Reshaping a nanobody interface with RimM

A leucine on a strand of RimM, the 16S rRNA processing protein of Mycobacterium tuberculosis, offers a binder both a hydrophobic side chain and a backbone open to hydrogen bonding. Around it lie more nonpolar residues, several acidic ones and the target's C-terminal loop.

Target sequence: MIDADDLPPIDEPDTYYDHQLVGLMVQTATGEGVGVVTEVVHTAAGELLAVKRDSDEVLVPFVRAIVTSVSLDDGIVEIDPPHGLLNLE

Starting nanobody: QVQLQESGGGSVQAGGSLKLSCAASGRTSSLYAMGWFRQAPGQDREFVATIINYVMTLYADSVKGRFTISRDNAKNTGYLQMNSLKPEDTAVYYCAATTRLPSKNEGYYQYWGQGTQVTVSS

Predicted structure:
């Protein structure tokens, strides 16, 4: 491919490199802070975000049922997990 | 609520295999993740593996490639297939489960079994 290196990456809302996701702030749809993405875990069935809170981590499946938006510009991952699935207390 | 009972522990020579089972009873339909932790004498309990929503699996680095976690929804039973066992794998293995998003941190798991001993001789 003569011009493959010249092609810009397609801006794909659901396709991200690990380094793009690590460091993003995770918050709920109501703006409640959850933590910071520290690792993307790749499994045969999909990806998990390791989201660090103080001294522990919660594992958040990177799926549309839970992750509603990713804004690299704002540095934010928004989640809206089913009621009761996330307990920050 | 949910009660967990481990089975399948025992003694085996290094290089051998064991398969642990964790039978769940009670309100099991709400369980989101099941996992395994282990505790060797004189050590803190450590994460081994977890399976999330029946499909997504995470392993401690020390067992990756040797252990396989799975879950049978119809039988409400989780499994840990342990291959290529080493003396360092000797520990009491605990099944754990939660209705919430899990973690490698044991504090995220609401329900615990009593543990099953695994002993690996050199």
């Amino acid at each position: 491919m003569i011009d493959a290196d010249d092609l810009p990456p397609i801006d794909e809302p659901d396709t991200y490199y690990d380094h793009q996701l690590v460091g993003l702030m995770v918050q709920t749809a109501t703006g409640e802070g959850v933590g910071v993405v520290t690792e993307v875990v790749h499994t045969a069935a999909g990806e998990l975000l390791a989201v660090k809170r103080d001294s522990d981590e919660v594992l958040v499946p990177f799926v549309r049922a839970i992750v509603t938006s990713v804004s690299l510009d704002d540095g934010i991952v928004e989640i809206d997990p089913p009621h009761g699935l996330l307990n920050l207390e | 609520q949910v009660q967990l009972q481990e089975s399948g522990g025992g003694s085996v020579q290094a290089g051998g295999s064991l398969k642990l089972s964790c039978a769940a009873s009670g309100r099991t339909s709400s369980l989101y993740a099941m996992g395994w932790f282990r505790q060797a004498p004189g050590q803190d309990r450590e994460f081994v593996a977890t399976i999330i929503n029946y499909v997504m699996t995470l392993y401690a680095d020390s067992v990756k490639g040797r252990f396989t976690i799975s879950r049978d929804n119809a039988k409400n039973t989780g499994y840990l297939q342990m291959n290529s066992l080493k003396p360092e794998d000797t520990a009491v293995y605990y099944c754990a489960a939660t209705t919430r998003l899990p973690s490698k941190n044991e504090g995220y798991y609401q329900y615990w079994g009593q543990g099953t001993q695994v002993t690996v001789s050199s």

That leucine, target Leu59, meets binder Ile52 and Leu58 from CDR2 and Pro102 from CDR3. Each mutant is built on, and compared with, the best design so far, called the baseline. All structures, and all verdicts on binding, are computed rather than measured.

Mutant 1. Predicted affinity for the target after changing Pro102 to Thr decreases sharply. Proline rests against target Leu59 and shares a backbone hydrogen bond with it, whereas the mutant cannot be placed reliably. The rigid ring probably helps shape CDR3 for this strand.

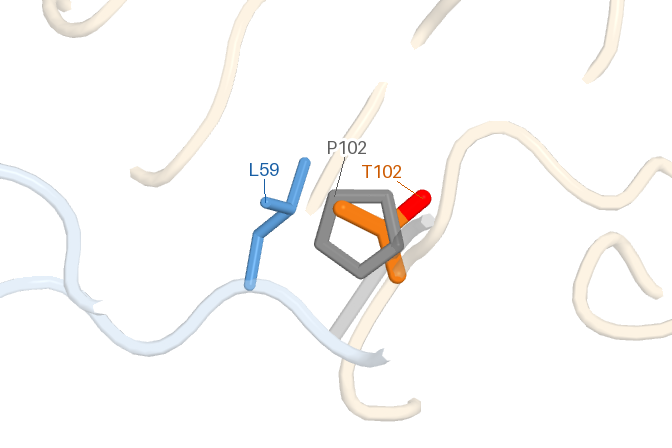
Pro102 to Thr beside target Leu59, with the old side chain gray, the new one orange and the target blue. These views use one predicted model apiece and draw its polar contacts as dashes; the text goes by what most predictions agree on, which may be fewer bonds.

Mutant 2. Our model suggests that Met56 to Phe greatly enhances recognition of the target. This CDR2 residue keeps target Ala45, Gly46, Leu48 and Pro61 and adds Val63, while binder Leu101 gains target Leu86. A flat ring may cover this nonpolar patch better than flexible methionine. The mutant becomes the baseline.

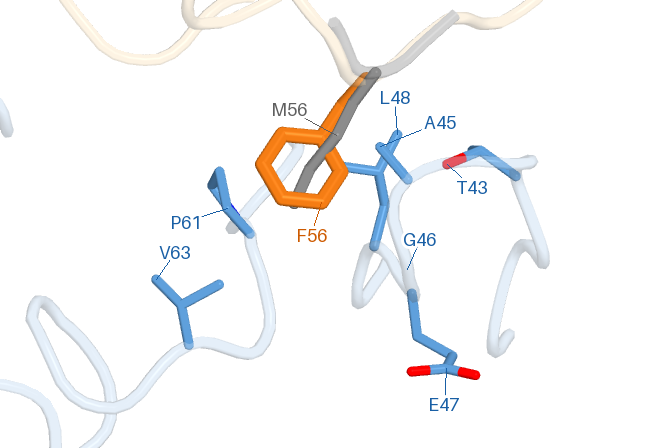
Met56 to Phe among target Ala45, Gly46, Leu48, Pro61 and Val63.

Mutant 3. In our computational screen, Tyr108 to Asn is predicted to weaken binding. The CDR3 tyrosine hydrogen-bonds to target Asp56 and lies against it and Val58. Asparagine only grazes them, presumably for lack of reach, and binder Leu58 loses target Val41.

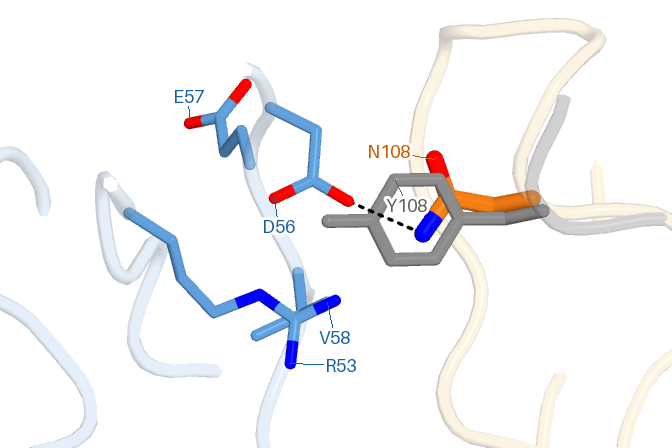
Tyr108 to Asn near target Asp56, Glu57 and Val58.

Mutant 4. For Pro102 to Val with Tyr108 to Arg, the model expects binding to fall. Valine retains the backbone bond to target Leu59, and arginine forms a salt bridge with target Asp56 and bonds to the backbone of Asn87 and Leu88. However, binder Ile52, Phe56 and Leu58 each lose some packing. Neither substitution can be blamed from this pair alone.

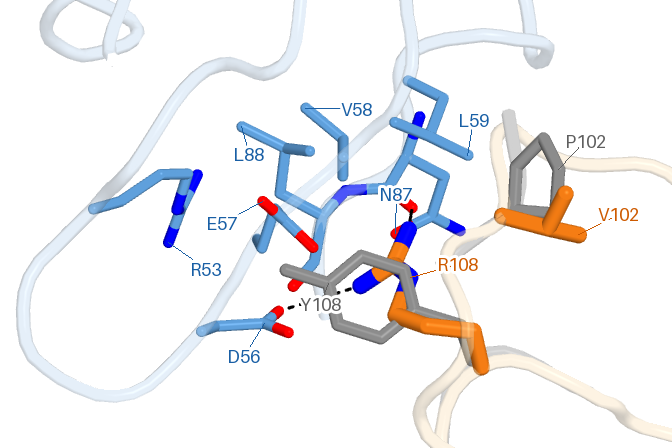
Pro102 to Val and Tyr108 to Arg, with target Asp56, Leu59, Asn87 and Leu88.

Mutant 5. In the modelled complex, the Leu101 to Phe variant is predicted to bind less favorably than the baseline. The CDR3 ring keeps target Leu85 and Leu86 but trades Val58 for Val60, Pro61, Ile66 and Pro81. Touching more residues need not mean a better fit, and leucine's shape may suit this spot better.

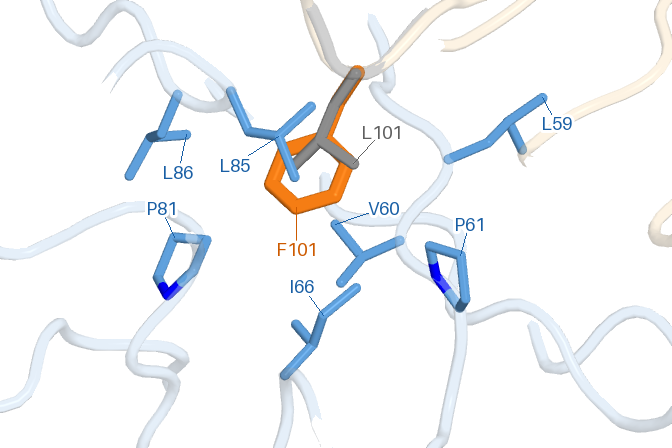
Leu101 to Phe among target Val60, Pro61, Ile66, Pro81, Leu85 and Leu86.

Mutant 6. Computed affinity following Tyr32 to Glu drops far below the baseline. The CDR1 tyrosine leans on target Pro61 and Leu85. Glutamate meets target Pro82 instead, and binder Leu101 loses its backbone bond to target Leu85. A charge is probably unwelcome on this nonpolar surface.

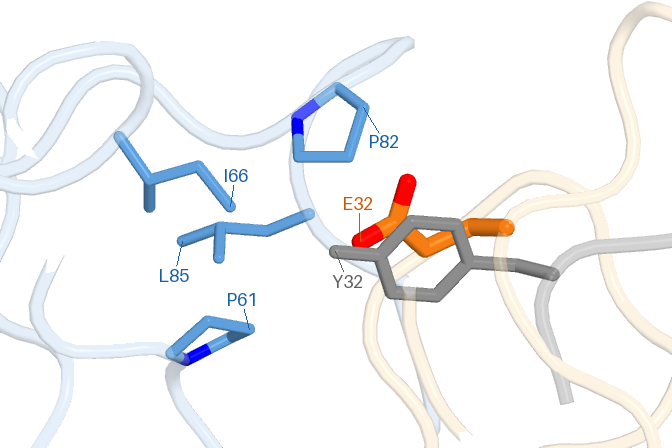
Tyr32 to Glu near target Pro61, Pro82 and Leu85.

Mutant 7. Our model suggests that Thr57 to Ser with Tyr108 to His severely hinders recognition. Binder position 57, in CDR2, is peripheral either way. Histidine bonds to target Asp56 and the Glu57 backbone, but both it and binder Leu101 lose target Val58, and binder Phe56 loses target Val63. Lost packing may be responsible, though the substitutions are not separated.

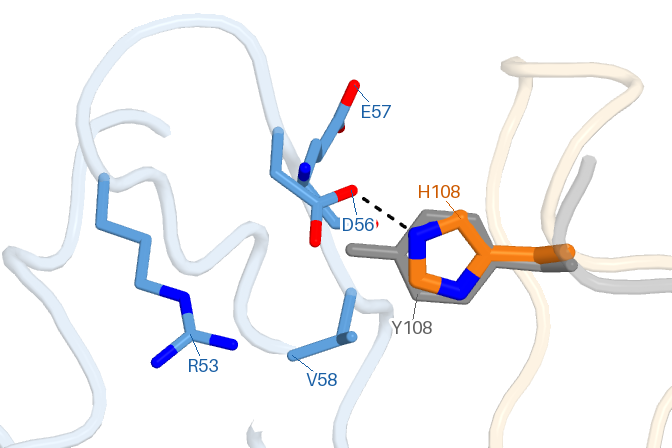
Tyr108 to His beside target Asp56, Glu57 and Val58.

Mutant 8. Thr99 to Phe is predicted in our screen to weaken binding. The CDR3 threonine skims target Gly84 and Leu85, and phenylalanine only brushes Leu85. These faint contacts do not explain the decline.

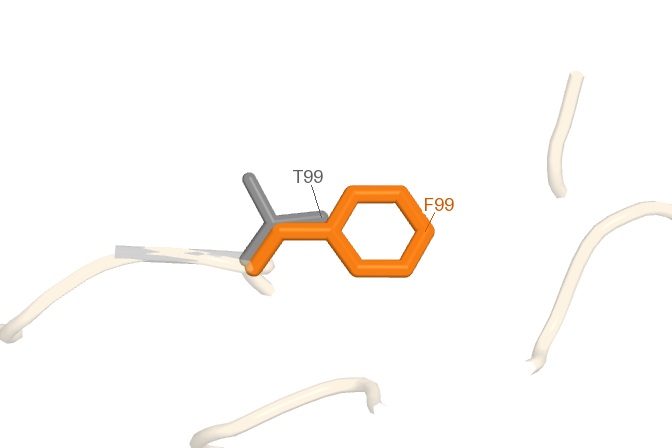
Thr99 to Phe, with no target residue close enough to draw.

Mutant 9. For Thr57 to Ser with Lys104 to Arg, the model expects binding to rise. Where the CDR3 lysine hardly reaches target Leu59, arginine forms salt bridges with target Glu39 and Glu57 and a backbone hydrogen bond to Glu57. Binder Ser57 stays peripheral, Phe56 loses target Val63, and binder Tyr108 loses its bond to target Asp56. Charge pairing is a plausible cause, although not isolated. Both substitutions enter the baseline.

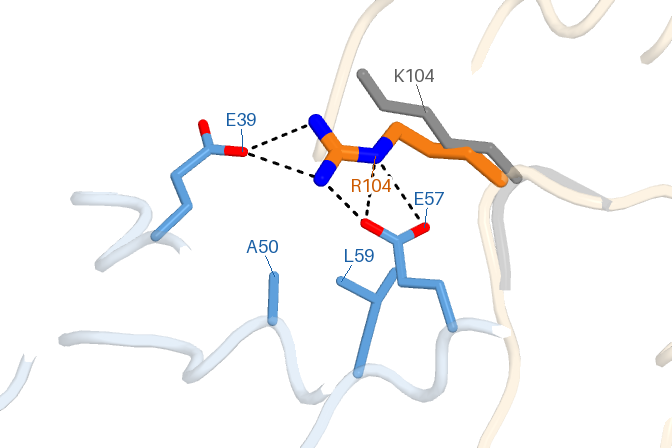
Lys104 to Arg with target Glu39, Glu57 and Leu59.

Mutant 10. In simulations, the Arg100 to Asn variant is predicted to bind less favorably than the baseline. The CDR3 arginine lies along target Leu85 and Asn87. Asparagine bonds to the backbone of Leu85, but binder Tyr32 and Leu101 lose their hold on that residue, including the Leu101 backbone bond. Gains elsewhere apparently fail to compensate.

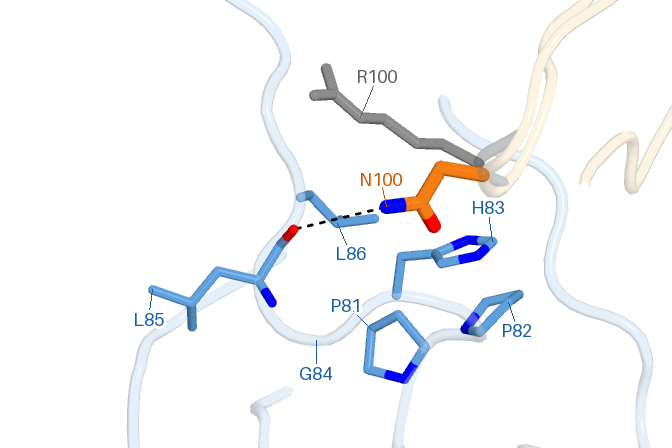
Arg100 to Asn near target Gly84, Leu85 and Leu86, with the old binder laid onto the new pose.

Mutant 11. Predicted affinity after Leu58 to Trp decreases steeply. Both side chains contact target Val41 and Leu59, yet binder Arg104 loses its salt bridge to target Glu39 and binder Leu101 loses target Leu86. The bulky ring may displace CDR3, even though binder Asn105 gains a bond to target Asp56.

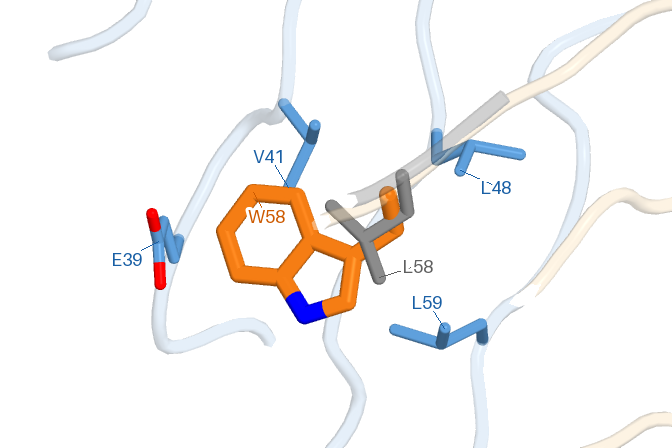
Leu58 to Trp among target Glu39, Val41, Leu48 and Leu59.

Mutant 12. Our model suggests that Thr99 to Val has little effect on recognition. Similar in size, both residues merely skim target Gly84 and Leu85, so the hydroxyl seems dispensable. The baseline keeps threonine.

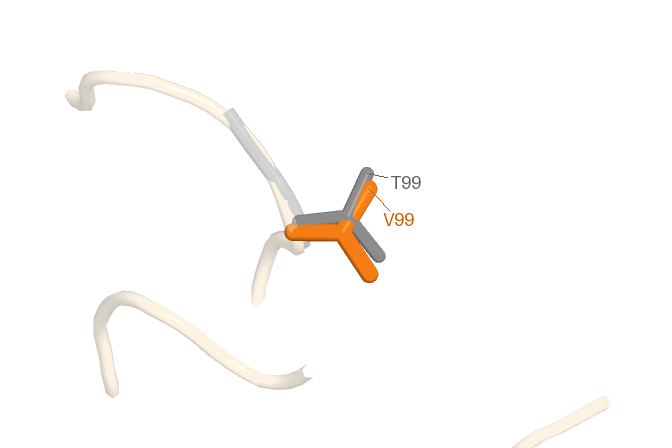
Thr99 to Val, with no target residue near enough to show.

Mutant 13. In our screen, Thr50 to Trp is predicted to weaken binding greatly. The CDR2 threonine just reaches target Leu59, while tryptophan finds no lasting partner. Binder Tyr108 regains its bond to target Asp56, but binder Val55 and Leu101 lose target Ala45 and Val58, respectively. The added bulk may disturb neighboring loops.

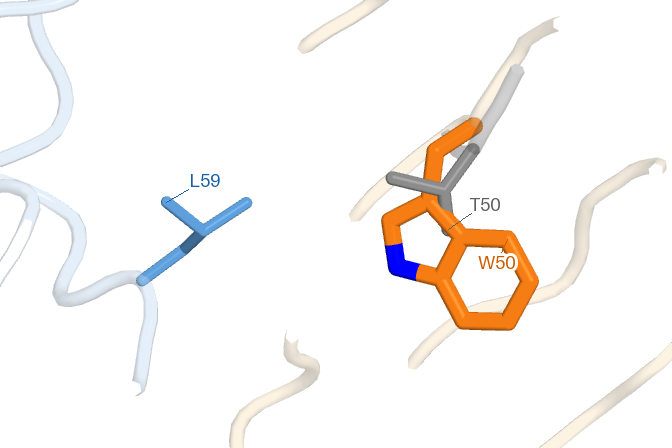
Thr50 to Trp near target Leu59.

Mutant 14. For Phe56 to His with Pro102 to Ala, the model expects binding to fall a long way. The pair puts a polar ring where the binder covers target Leu48 and Pro61, and removes the proline facing target Leu59. No dependable structure emerges, so the cost cannot be apportioned.

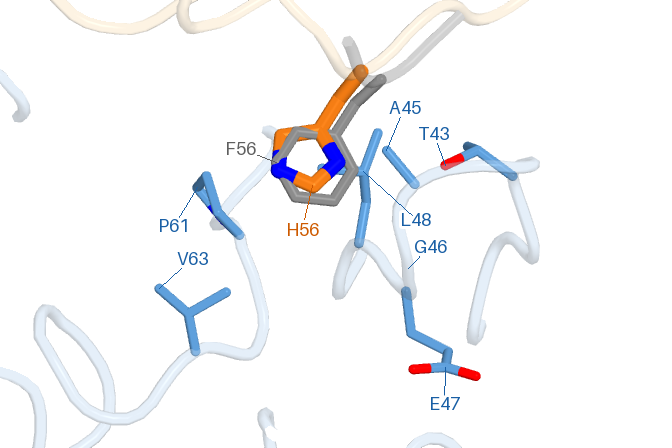
Phe56 to His with target Ala45, Gly46, Leu48 and Pro61.

Mutant 15. In the modelled complex, the Tyr108 to Arg variant is predicted to bind more favorably than the baseline. Tyrosine by now only rests against target Asp56, Glu57 and Val58, whereas arginine donates hydrogen bonds to the backbone of target Leu86 and Asn87. Binder Arg100 also bonds to that loop, and binder Leu58 and Ser103 gain packing. This hints that valine is the liability in mutant 4, although the background differs. Arg108 is carried forward.

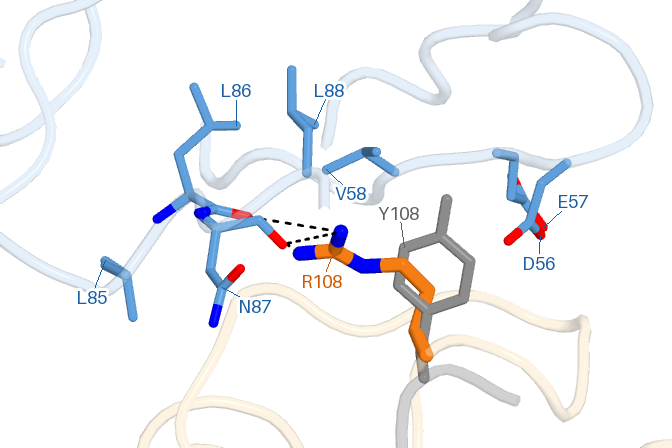
Tyr108 to Arg with target Asp56, Val58, Leu86 and Asn87.

Mutant 16. Computed affinity following Ile52 to Thr with Arg100 to Lys decreases sharply. Threonine gives up isoleucine's grip on target Leu48 and Leu59, and lysine touches target Asn87 without bonding to its backbone. Other contacts shift both ways. Either loss could contribute.

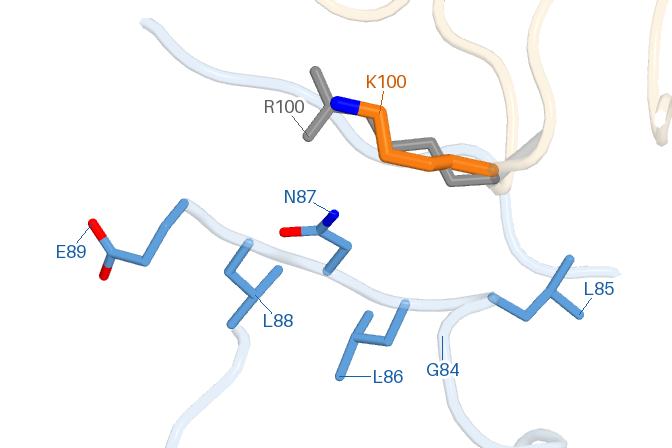
Arg100 to Lys beside target Leu85, Leu86 and Asn87.

Mutant 17. Our model suggests that Pro102 to Ala with Arg108 to Leu strongly hinders recognition. The complex is too uncertain to read. Leucine's side chain cannot replace arginine's bonds to target Leu86 and Asn87, and alanine may loosen the loop at target Leu59.

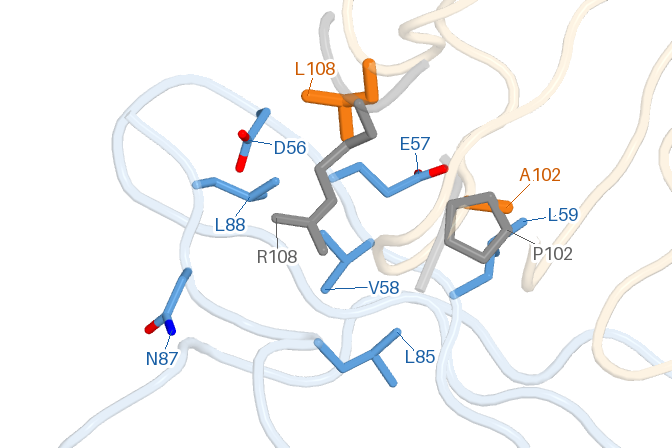
Pro102 to Ala and Arg108 to Leu, with target Val58, Leu59 and Asn87.

Mutant 18. Ser103 to Ala is predicted in our screen to leave binding about unchanged. This CDR3 residue loses its hydrogen bond to the backbone of target Glu57 but stays in contact, so that bond seems to add little. The baseline keeps serine.

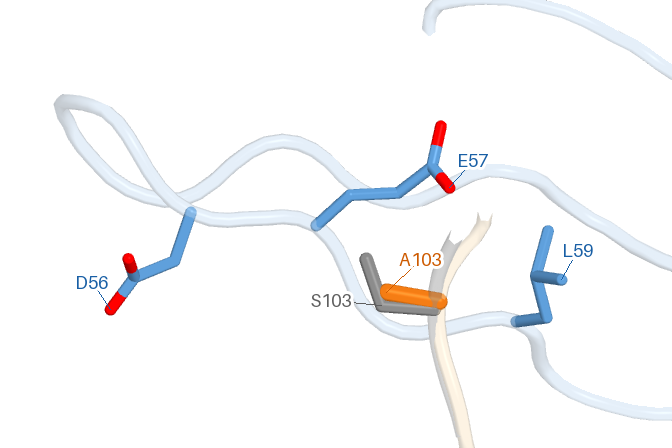
Ser103 to Ala near target Asp56, Glu57 and Leu59.

Mutant 19. For Ile52 to Arg, the model expects binding to fall steeply. Isoleucine sits against target Leu48 and Leu59, while the mutant finds no trustworthy placement. A long, charged side chain probably fits poorly against these leucines.

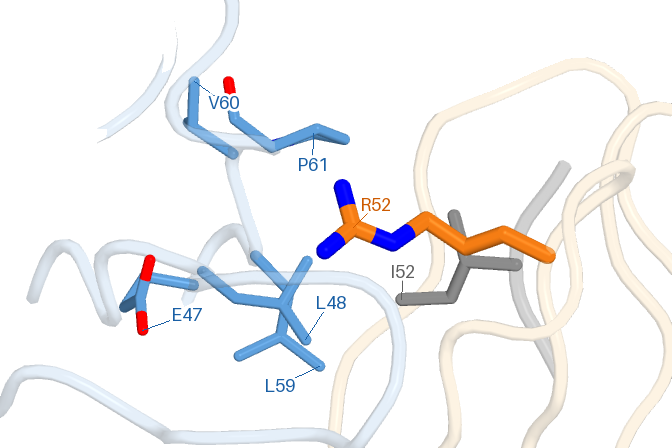
Ile52 to Arg near target Leu48 and Leu59, with the mutant laid onto the earlier design's pose.

The best design is mutant 15, which carries Met56 to Phe, Thr57 to Ser, Lys104 to Arg and Tyr108 to Arg. It is predicted to bind far better than the starting nanobody, with a confidently modelled interface.

Final sequence: QVQLQESGGGSVQAGGSLKLSCAASGRTSSLYAMGWFRQAPGQDREFVATIINYVFSLYADSVKGRFTISRDNAKNTGYLQMNSLKPEDTAVYYCAATTRLPSRNEGRYQYWGQGTQVTVSS

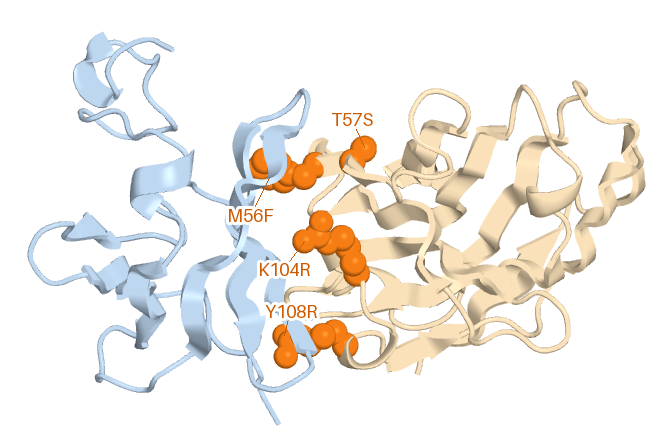
The whole final complex, with the target pale blue, the binder pale orange and the substituted side chains as orange spheres.

The predictions favor a hydrophobic center with side chains of the right size. Binder Ile52 and Leu58 cover target Leu48 and Leu59, and binder Phe56 lays an aromatic ring by target Ala45 and Pro61. Binder Tyr32 and Leu101 hold target Leu85, while binder Leu101 and Pro102 pair their backbones with target Leu85 and Leu59.

Around this center, they favor arginines: binder Arg104 toward target Glu39 and Glu57, and binder Arg100 and Arg108 toward the backbone of the target's C-terminal loop. Binder position 99 tolerates valine and 103 tolerates alanine. The predictions argue against replacing binder Pro102, introducing glutamate at 32 or arginine at 52, shortening 100 or 108, and placing large aromatic rings at 50, 58, 99 or 101.